Client: An arginine sits on a strand just after a pair of tyrosines, in the site on this ubiquitin-like domain-containing protein from Nepetoideae. I have a nanobody design against it.

The target, possibly one domain of the protein, is: MEGRATTSGKSRLDQPLQHKTVVAIKSQDGDTAYYRVEREKKIGVLLSIYCKGRNIKKSDVTFIHDGVRIQPTKTFIQLGIKDGDEIDAMVHQNGGGYLC

The starting nanobody is: QVQLVESGGGLVQAGGSLRLSCAASGRTSSLKDMGWFRQAPGKEREFVAAIDFRDSIEYYADSVKGRFTISRDNAKNTVYLQMNSLKPEDTAVYYCAATKTPGVITNGNFTIAYWGQGTQVTVSS

Structure prediction before any mutation:
């Protein structure tokens, strides 16, 4: 029986499953979609799903969190998105939009 | 061809719980999302919850968020709907649905490739 009583915590390192977080995407007409996502995923994945589900081109919509335009290459963690946060989706009529 | 078979419906008292299952069989490799719709008598079919297969993003209608949880068993092409804190207004026929395009299941019938036969959920007060 090995009595390696190290208190570093390394010997009991459980790798918990990636915690998911709840985020809402709110359109300008008041429609709100709720998602639960893995925090380490890039947000662009969710934004693409939102657009496909509404048959909207990404170029016709702007996504905003905390007043700041979202960079799709960032993760939910990098954006500081917390459980229950809202993302605003602003759909444009004729261009003037989302820059990749 | 894909077949969707629901199970787990029944009668339950308000505040109770049920777990629905939907097993997909056949040529299931084309499926991208699976989820649940419901239809109460005299009402239009409405979206409840879904999960995409690629990224495991869960989608919820406002009326069920926090009470219902969707999950998936990849090995069996089965999705589950855990329904907690049930209310009489949750009474409906619950339909399993699947799509071949990720993210579109909330569009209702336009993009749904397959529907199940439905399972009755009745919540008594």
């Amino acid at each position: 029986m090995e009595g390696r009583a190290t208190t570093s915590g390394k010997s009991r390192l459980d790798q918990p499953l990636q915690h998911k977080t709840v985020v809402a995407i709110k359109s300008q007409d008041g429609d709100t979609a709720y998602y639960r996502v893995e925090r380490e995923k890039k947000i662009g994945v969710l934004l693409s799903i939102y657009c496909k589900g509404r048959n909207i081109k990404k170029s016709d919509v702007t996504f905003i969190h905390d007043g700041v335009r979202i960079q799709p290459t960032k993760t939910f963690i990098q954006l500081g998105i917390k459980d229950g946060d809202e993302i605003d989706a602003m759909v444009h009529q004729n261009g003037g939009g989302y820059l990749c | 061809q894909v077949q969707l078979v629901e199970s787990g419906g029944g009668l339950v008292q308000a505040g109770g719980s049920l777990r629905l299952s939907c097993a997909a069989s056949g040529r299931t490799s084309s499926l991208k999302d699976m989820g649940w719709f419901r239809q109460a008598p005299g009402k239009e079919r409405e979206f409840v919850a879904a999960i995409d297969f690629r990224d495991s993003i869960e989608y919820y209608a406002d009326s069920v968020k926090g009470r219902f949880t969707i999950s998936r068993d990849n090995a069996k092409n089965t999705v589950y709907l855990q329904m907690n804190s049930l209310k009489p207004e949750d009474t409906a026929v619950y339909y399993c649905a699947a799509t071949k395009t990720p993210g579109v299941i909330t569009n209702g019938n336009f993009t749904i490739a397959y529907w199940g036969q439905g399972t009755q959920v009745t919540v008594s007060s």

Consultant: That is the target's R36, with Y34 and Y35 before it and a helix carrying V45, L46, I49, K52 and G53 nearby. Numbering runs sequentially along each chain, without an antibody scheme. Every structure here, and every verdict on binding, is computed rather than measured.

Client: Starting in the nanobody's CDR2, what does E58→W do?

Consultant: Predicted affinity is far lower. E58 forms salt bridges with the target's K20 and R36, plus a backbone hydrogen bond with R36. Tryptophan cannot pair with those charges, which may be why the mutant has no reliable placement.

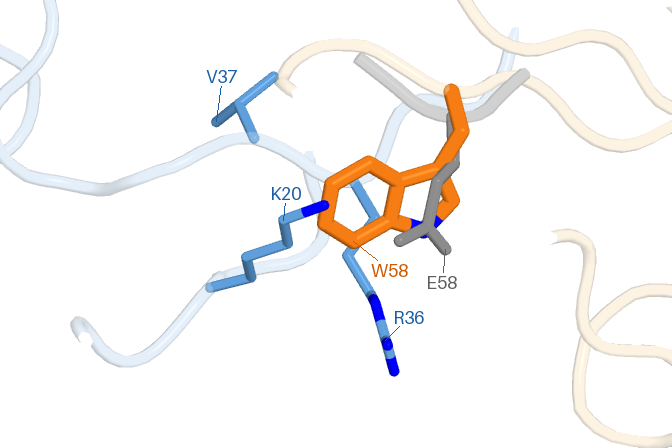
E58→W beside target K20 and R36, with the old side chain gray, the new one orange and target residues blue. Here and below, any dashes link polar atoms that lie close in one sampled model; the discussion ignores those that don't recur across predictions.

Client: And G103→I, in CDR3?

Consultant: It is expected to be a weaker binder. G103 hydrogen-bonds backbone to backbone with target G53, while the mutant's pose is uncertain. That close approach may depend on glycine's smallness or flexibility.

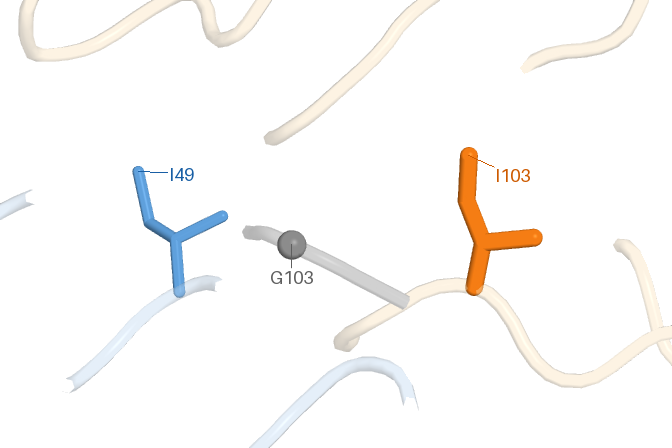
G103→I with target I49.

Client: What about I57→L, in CDR2?

Consultant: The calculation strongly disfavors it and settles on no pose. I57 nestles among the target's Y35, V37, L46 and I49. Leucine is equally large and greasy but branches differently, so shape seems to matter in this hydrophobic patch.

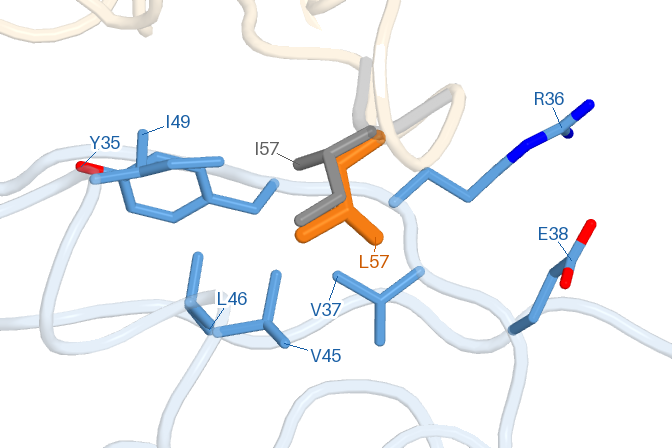
I57→L among target Y35, V37, L46 and I49.

Client: How does E58→M fare?

Consultant: The modelled interaction gets much weaker, with no dependable pose. Methionine is slim and flexible but cannot make salt bridges with target K20 and R36. Taken with tryptophan, this points to lost charge more than added bulk.

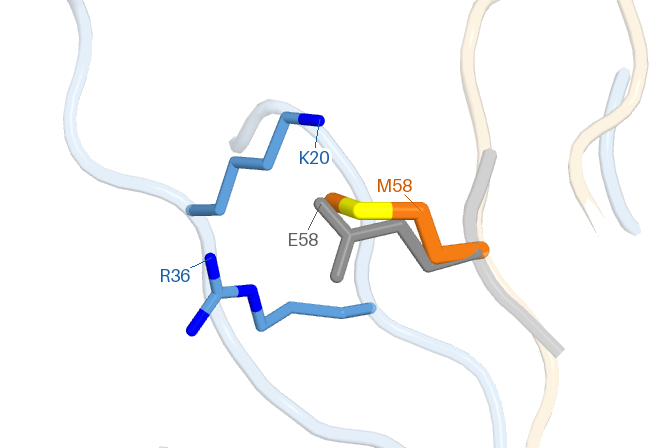
E58→M near target K20 and R36.

Client: Suppose I combine I57→F + E58→P?

Consultant: That mutant is predicted to bind far more weakly, and its position is unresolved. Phenylalanine may crowd the hydrophobic patch, while proline lacks both the charge and the backbone NH for pairing with target R36. Their effects cannot be separated.

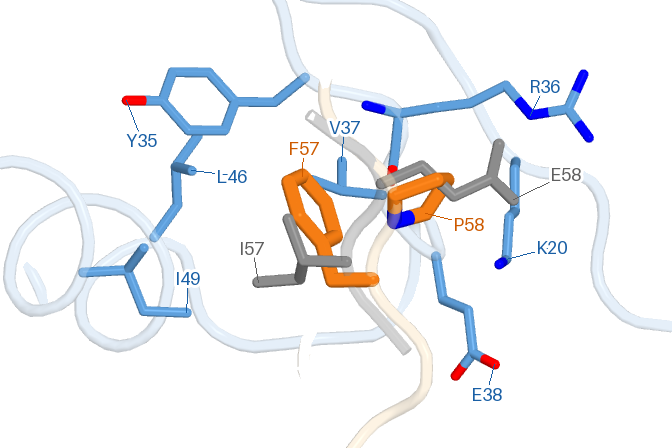
I57→F + E58→P with target K20, Y35, R36 and I49.

Client: And I57→M + N107→Y?

Consultant: Predicted affinity falls steeply, and no convincing complex emerges. Methionine gives up isoleucine's branched shape, and tyrosine replaces a CDR3 asparagine that hydrogen-bonds to the backbone of target G53. Either could be responsible.

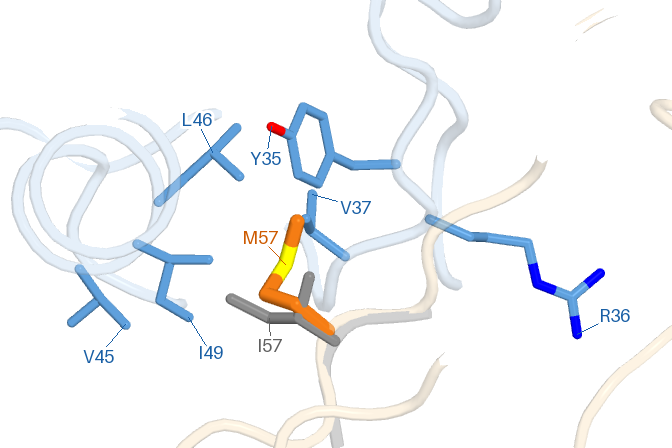
I57→M among target Y35, V37, L46 and I49.

Client: What of E58→V + N107→T?

Consultant: Expect a much weaker binder, without a trustworthy pose. Valine removes the charge facing target K20 and R36, and the shorter threonine may not reach target G53. The earlier E58 mutants make the charge a suspect.

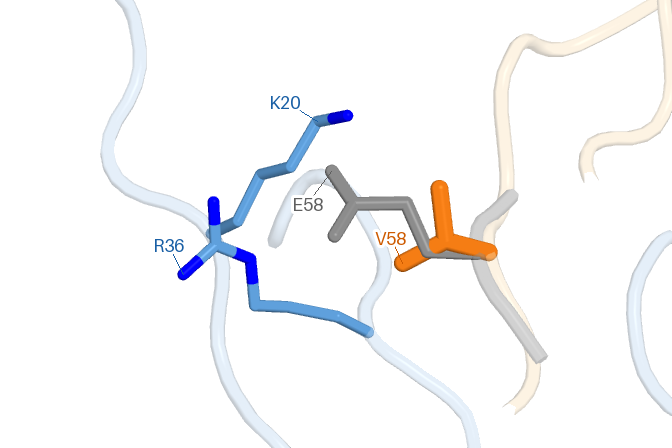
E58→V near target K20 and R36.

Client: Then I57→A + T106→N?

Consultant: It is heavily disfavored by the calculation. T106, in CDR3, only grazes target G53, whereas alanine would leave I57's space largely empty. That seems the likelier cause, though the mutant's pose is doubtful.

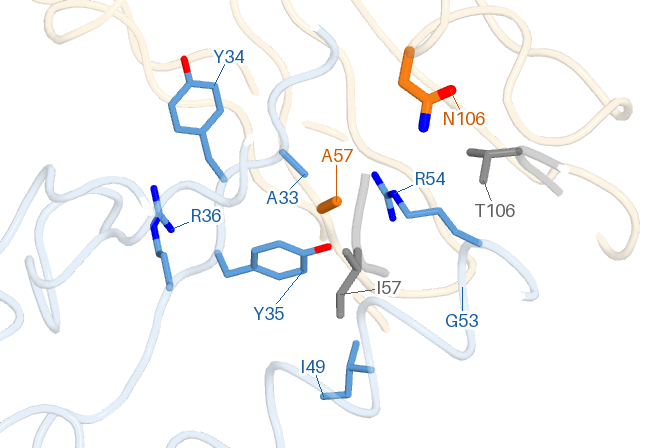
I57→A + T106→N with target Y35, I49 and G53.

Client: What happens with V104→T, in CDR3?

Consultant: Predicted affinity is higher, and this becomes the working design. Valine rests against target K52; threonine only brushes K52 and G53. A hydroxyl may suit this exposed spot, but the contacts do not explain the gain.

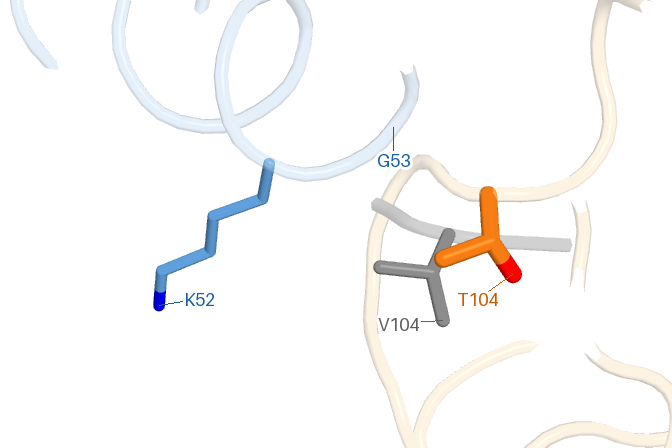
V104→T beside target K52 and G53.

Client: On that background, I57→F + N109→P?

Consultant: The modelled interaction weakens greatly, leaving no clear pose. N109 hardly meets target G53, but proline could reshape CDR3, and phenylalanine may be too big for I57's place.

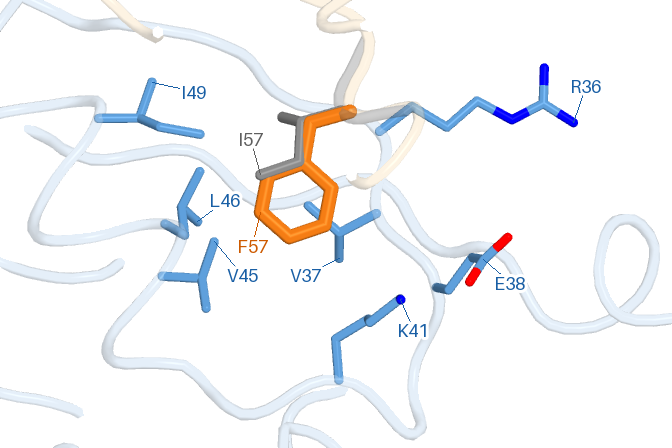
I57→F among target V37, V45, L46 and I49.

Client: And T104→V + N109→M?

Consultant: This is predicted to bind much more weakly, with its placement in doubt. Both old residues lie lightly against target G53. Valine merely restores the starting residue, which allowed a defined pose, so methionine probably contributes.

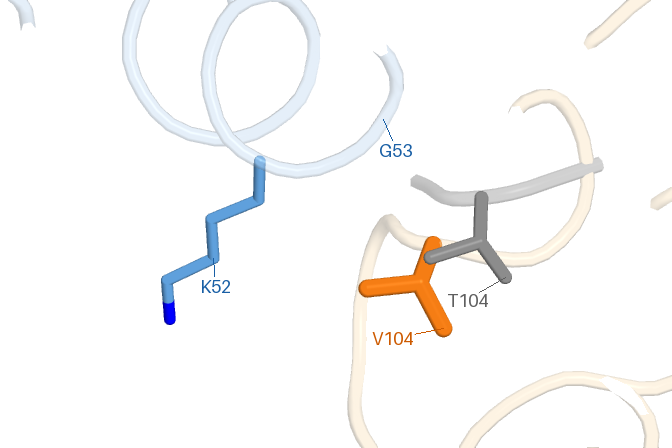
T104→V beside target K52 and G53.

Client: How about Y59→Q + N107→S?

Consultant: The calculation strongly favors it, making it the working design. In CDR2, glutamine keeps tyrosine's contact with target Y35 but loses I49. N107 by now only skims target R54, whereas serine hydrogen-bonds to it. The nanobody's I57 also reaches target V45, and its T106 settles against G53. Smaller side chains may permit closer seating, though neither replacement earns credit alone.

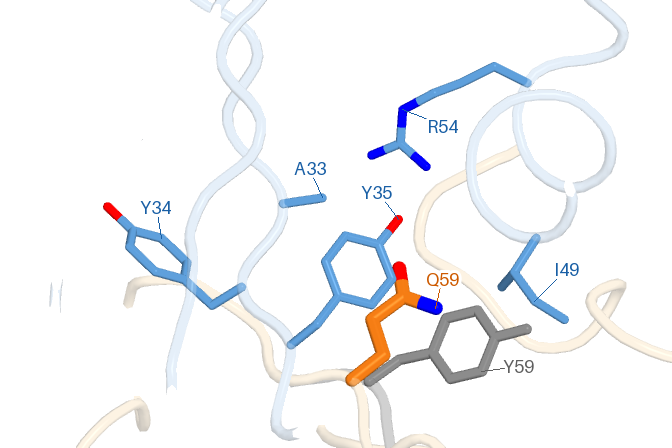
Y59→Q with target Y35, I49 and R54.

Client: Next, D55→R + I57→A, both in CDR2?

Consultant: Predicted affinity is much lower, and no pose is credible. D55 forms a salt bridge with target K41, which arginine would be expected to repel. Alanine also surrenders most of I57's hydrophobic surface.

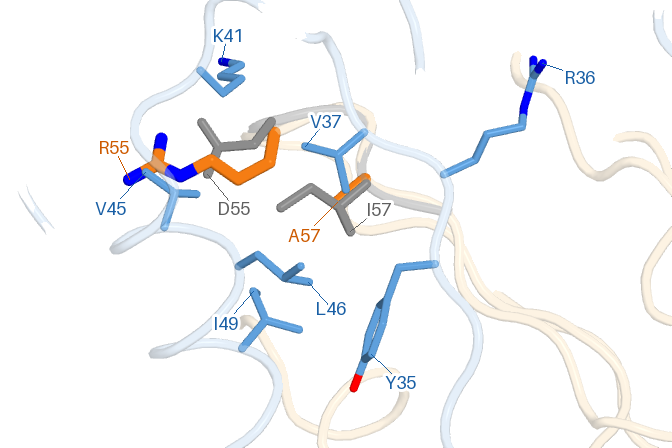
D55→R + I57→A with target Y35, K41, V45 and I49.

Client: What does D52→V + S56→D do in that loop?

Consultant: It is expected to be a stronger binder and takes over as the working design. The nanobody's D52 has no consistent contact, but valine leans on target I49. D56 keeps serine's backbone hydrogen bond to target K20 and adds a salt bridge. Together these apparently outweigh the costs: D56 nears target E38, the nanobody's R54 nears target K52, and the D55 salt bridge and I57's contact with V45 disappear.

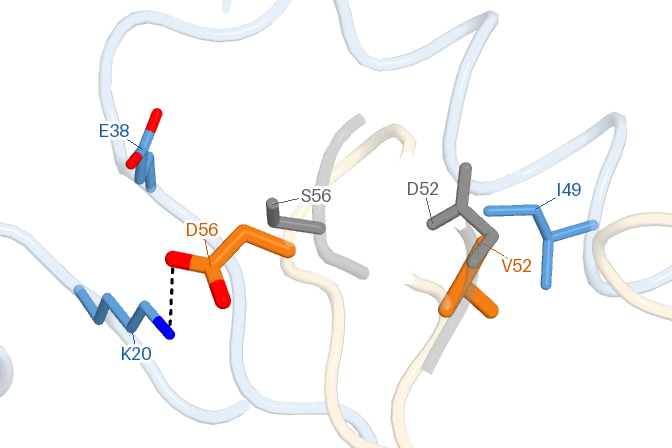
D52→V + S56→D with target K20, E38 and I49.

Client: And T106→S + S107→P?

Consultant: Predicted affinity is essentially unchanged, so the working design stays. S106 keeps threonine's hydrogen bond to target G53. Proline loses the bonds S107 now makes to the K52 and G53 backbone, and I57 leaves target Y35. The nanobody's P102 gains a backbone hydrogen bond to target K52, perhaps compensating.

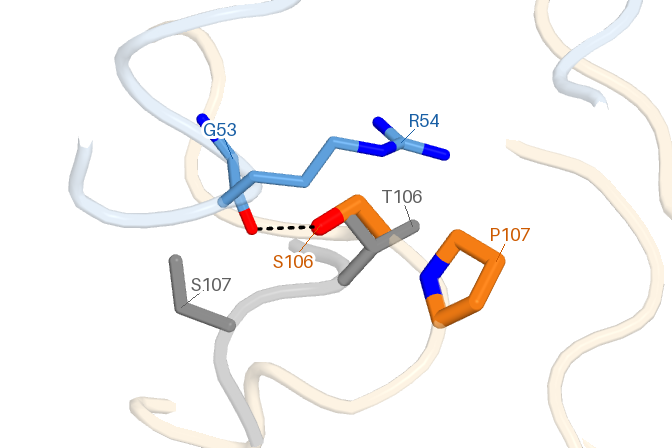
T106→S + S107→P beside target G53 and R54.

Client: What about D56→Y + E58→F?

Consultant: The modelled interaction gets far weaker. F58 retains the backbone bond and contact with target R36, while Y56 just grazes R36 and E38. Neither makes a salt bridge, suggesting that aromatic contact cannot replace charge here.

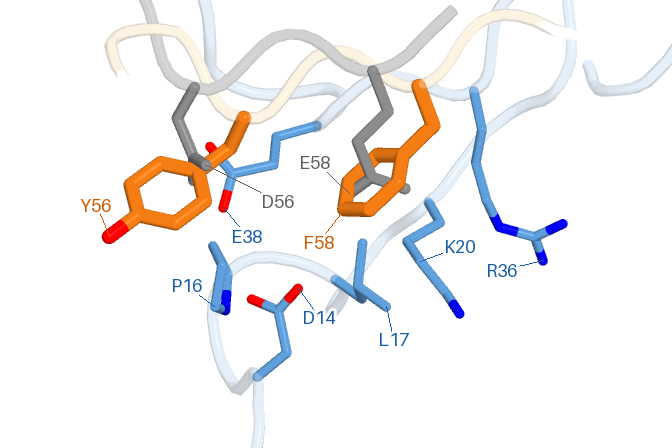
D56→Y + E58→F with target K20, R36 and E38.

Client: And D55→P + I57→A?

Consultant: It is predicted to bind far more weakly, with no assured pose. D55 now touches target V45 and I49, and its backbone hydrogen-bonds to K41. Proline may distort that turn, while alanine again underfills the hydrophobic patch.

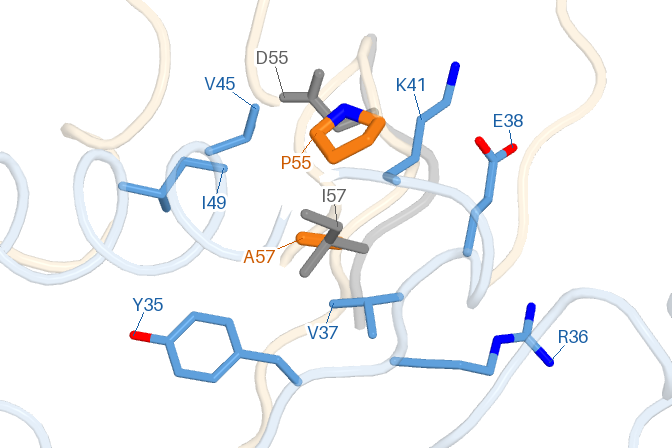
D55→P + I57→A with target Y35, K41, V45 and I49.

Client: Which design comes out best overall?

Consultant: The one carrying D52→V + S56→D + Y59→Q + V104→T + N107→S. Its predicted affinity is far higher than the start's, and its modelled interface is confident.

Its sequence is: QVQLVESGGGLVQAGGSLRLSCAASGRTSSLKDMGWFRQAPGKEREFVAAIVFRDDIEQYADSVKGRFTISRDNAKNTVYLQMNSLKPEDTAVYYCAATKTPGTITSGNFTIAYWGQGTQVTVSS

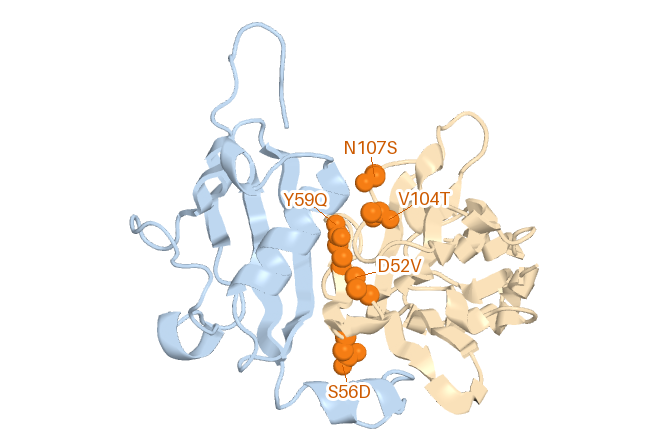
The final complex, with the target pale blue, the nanobody pale orange and side chains differing from the start as orange spheres.

Client: So what does this target want from a binder?

Consultant: The predictions favor a CDR2 with isoleucine at 57 against target Y35, V37, L46 and I49, and glutamate at 58 pairing with target K20 and R36. They favor V52 with D56, adding hydrophobic contact and another acid, and Q59 with S107, though each pair is only assessed together. Framework Y60, D62 and K65 hold target Y34, but are never varied.

In CDR3, the calculations prefer glycine at 103 and small polar residues at 104 and 107 near the end of the target's helix, although S106 with P107 is tolerated. They argue against uncharged residues at 58, a bulky one at 103, and reshaping 57, even to leucine.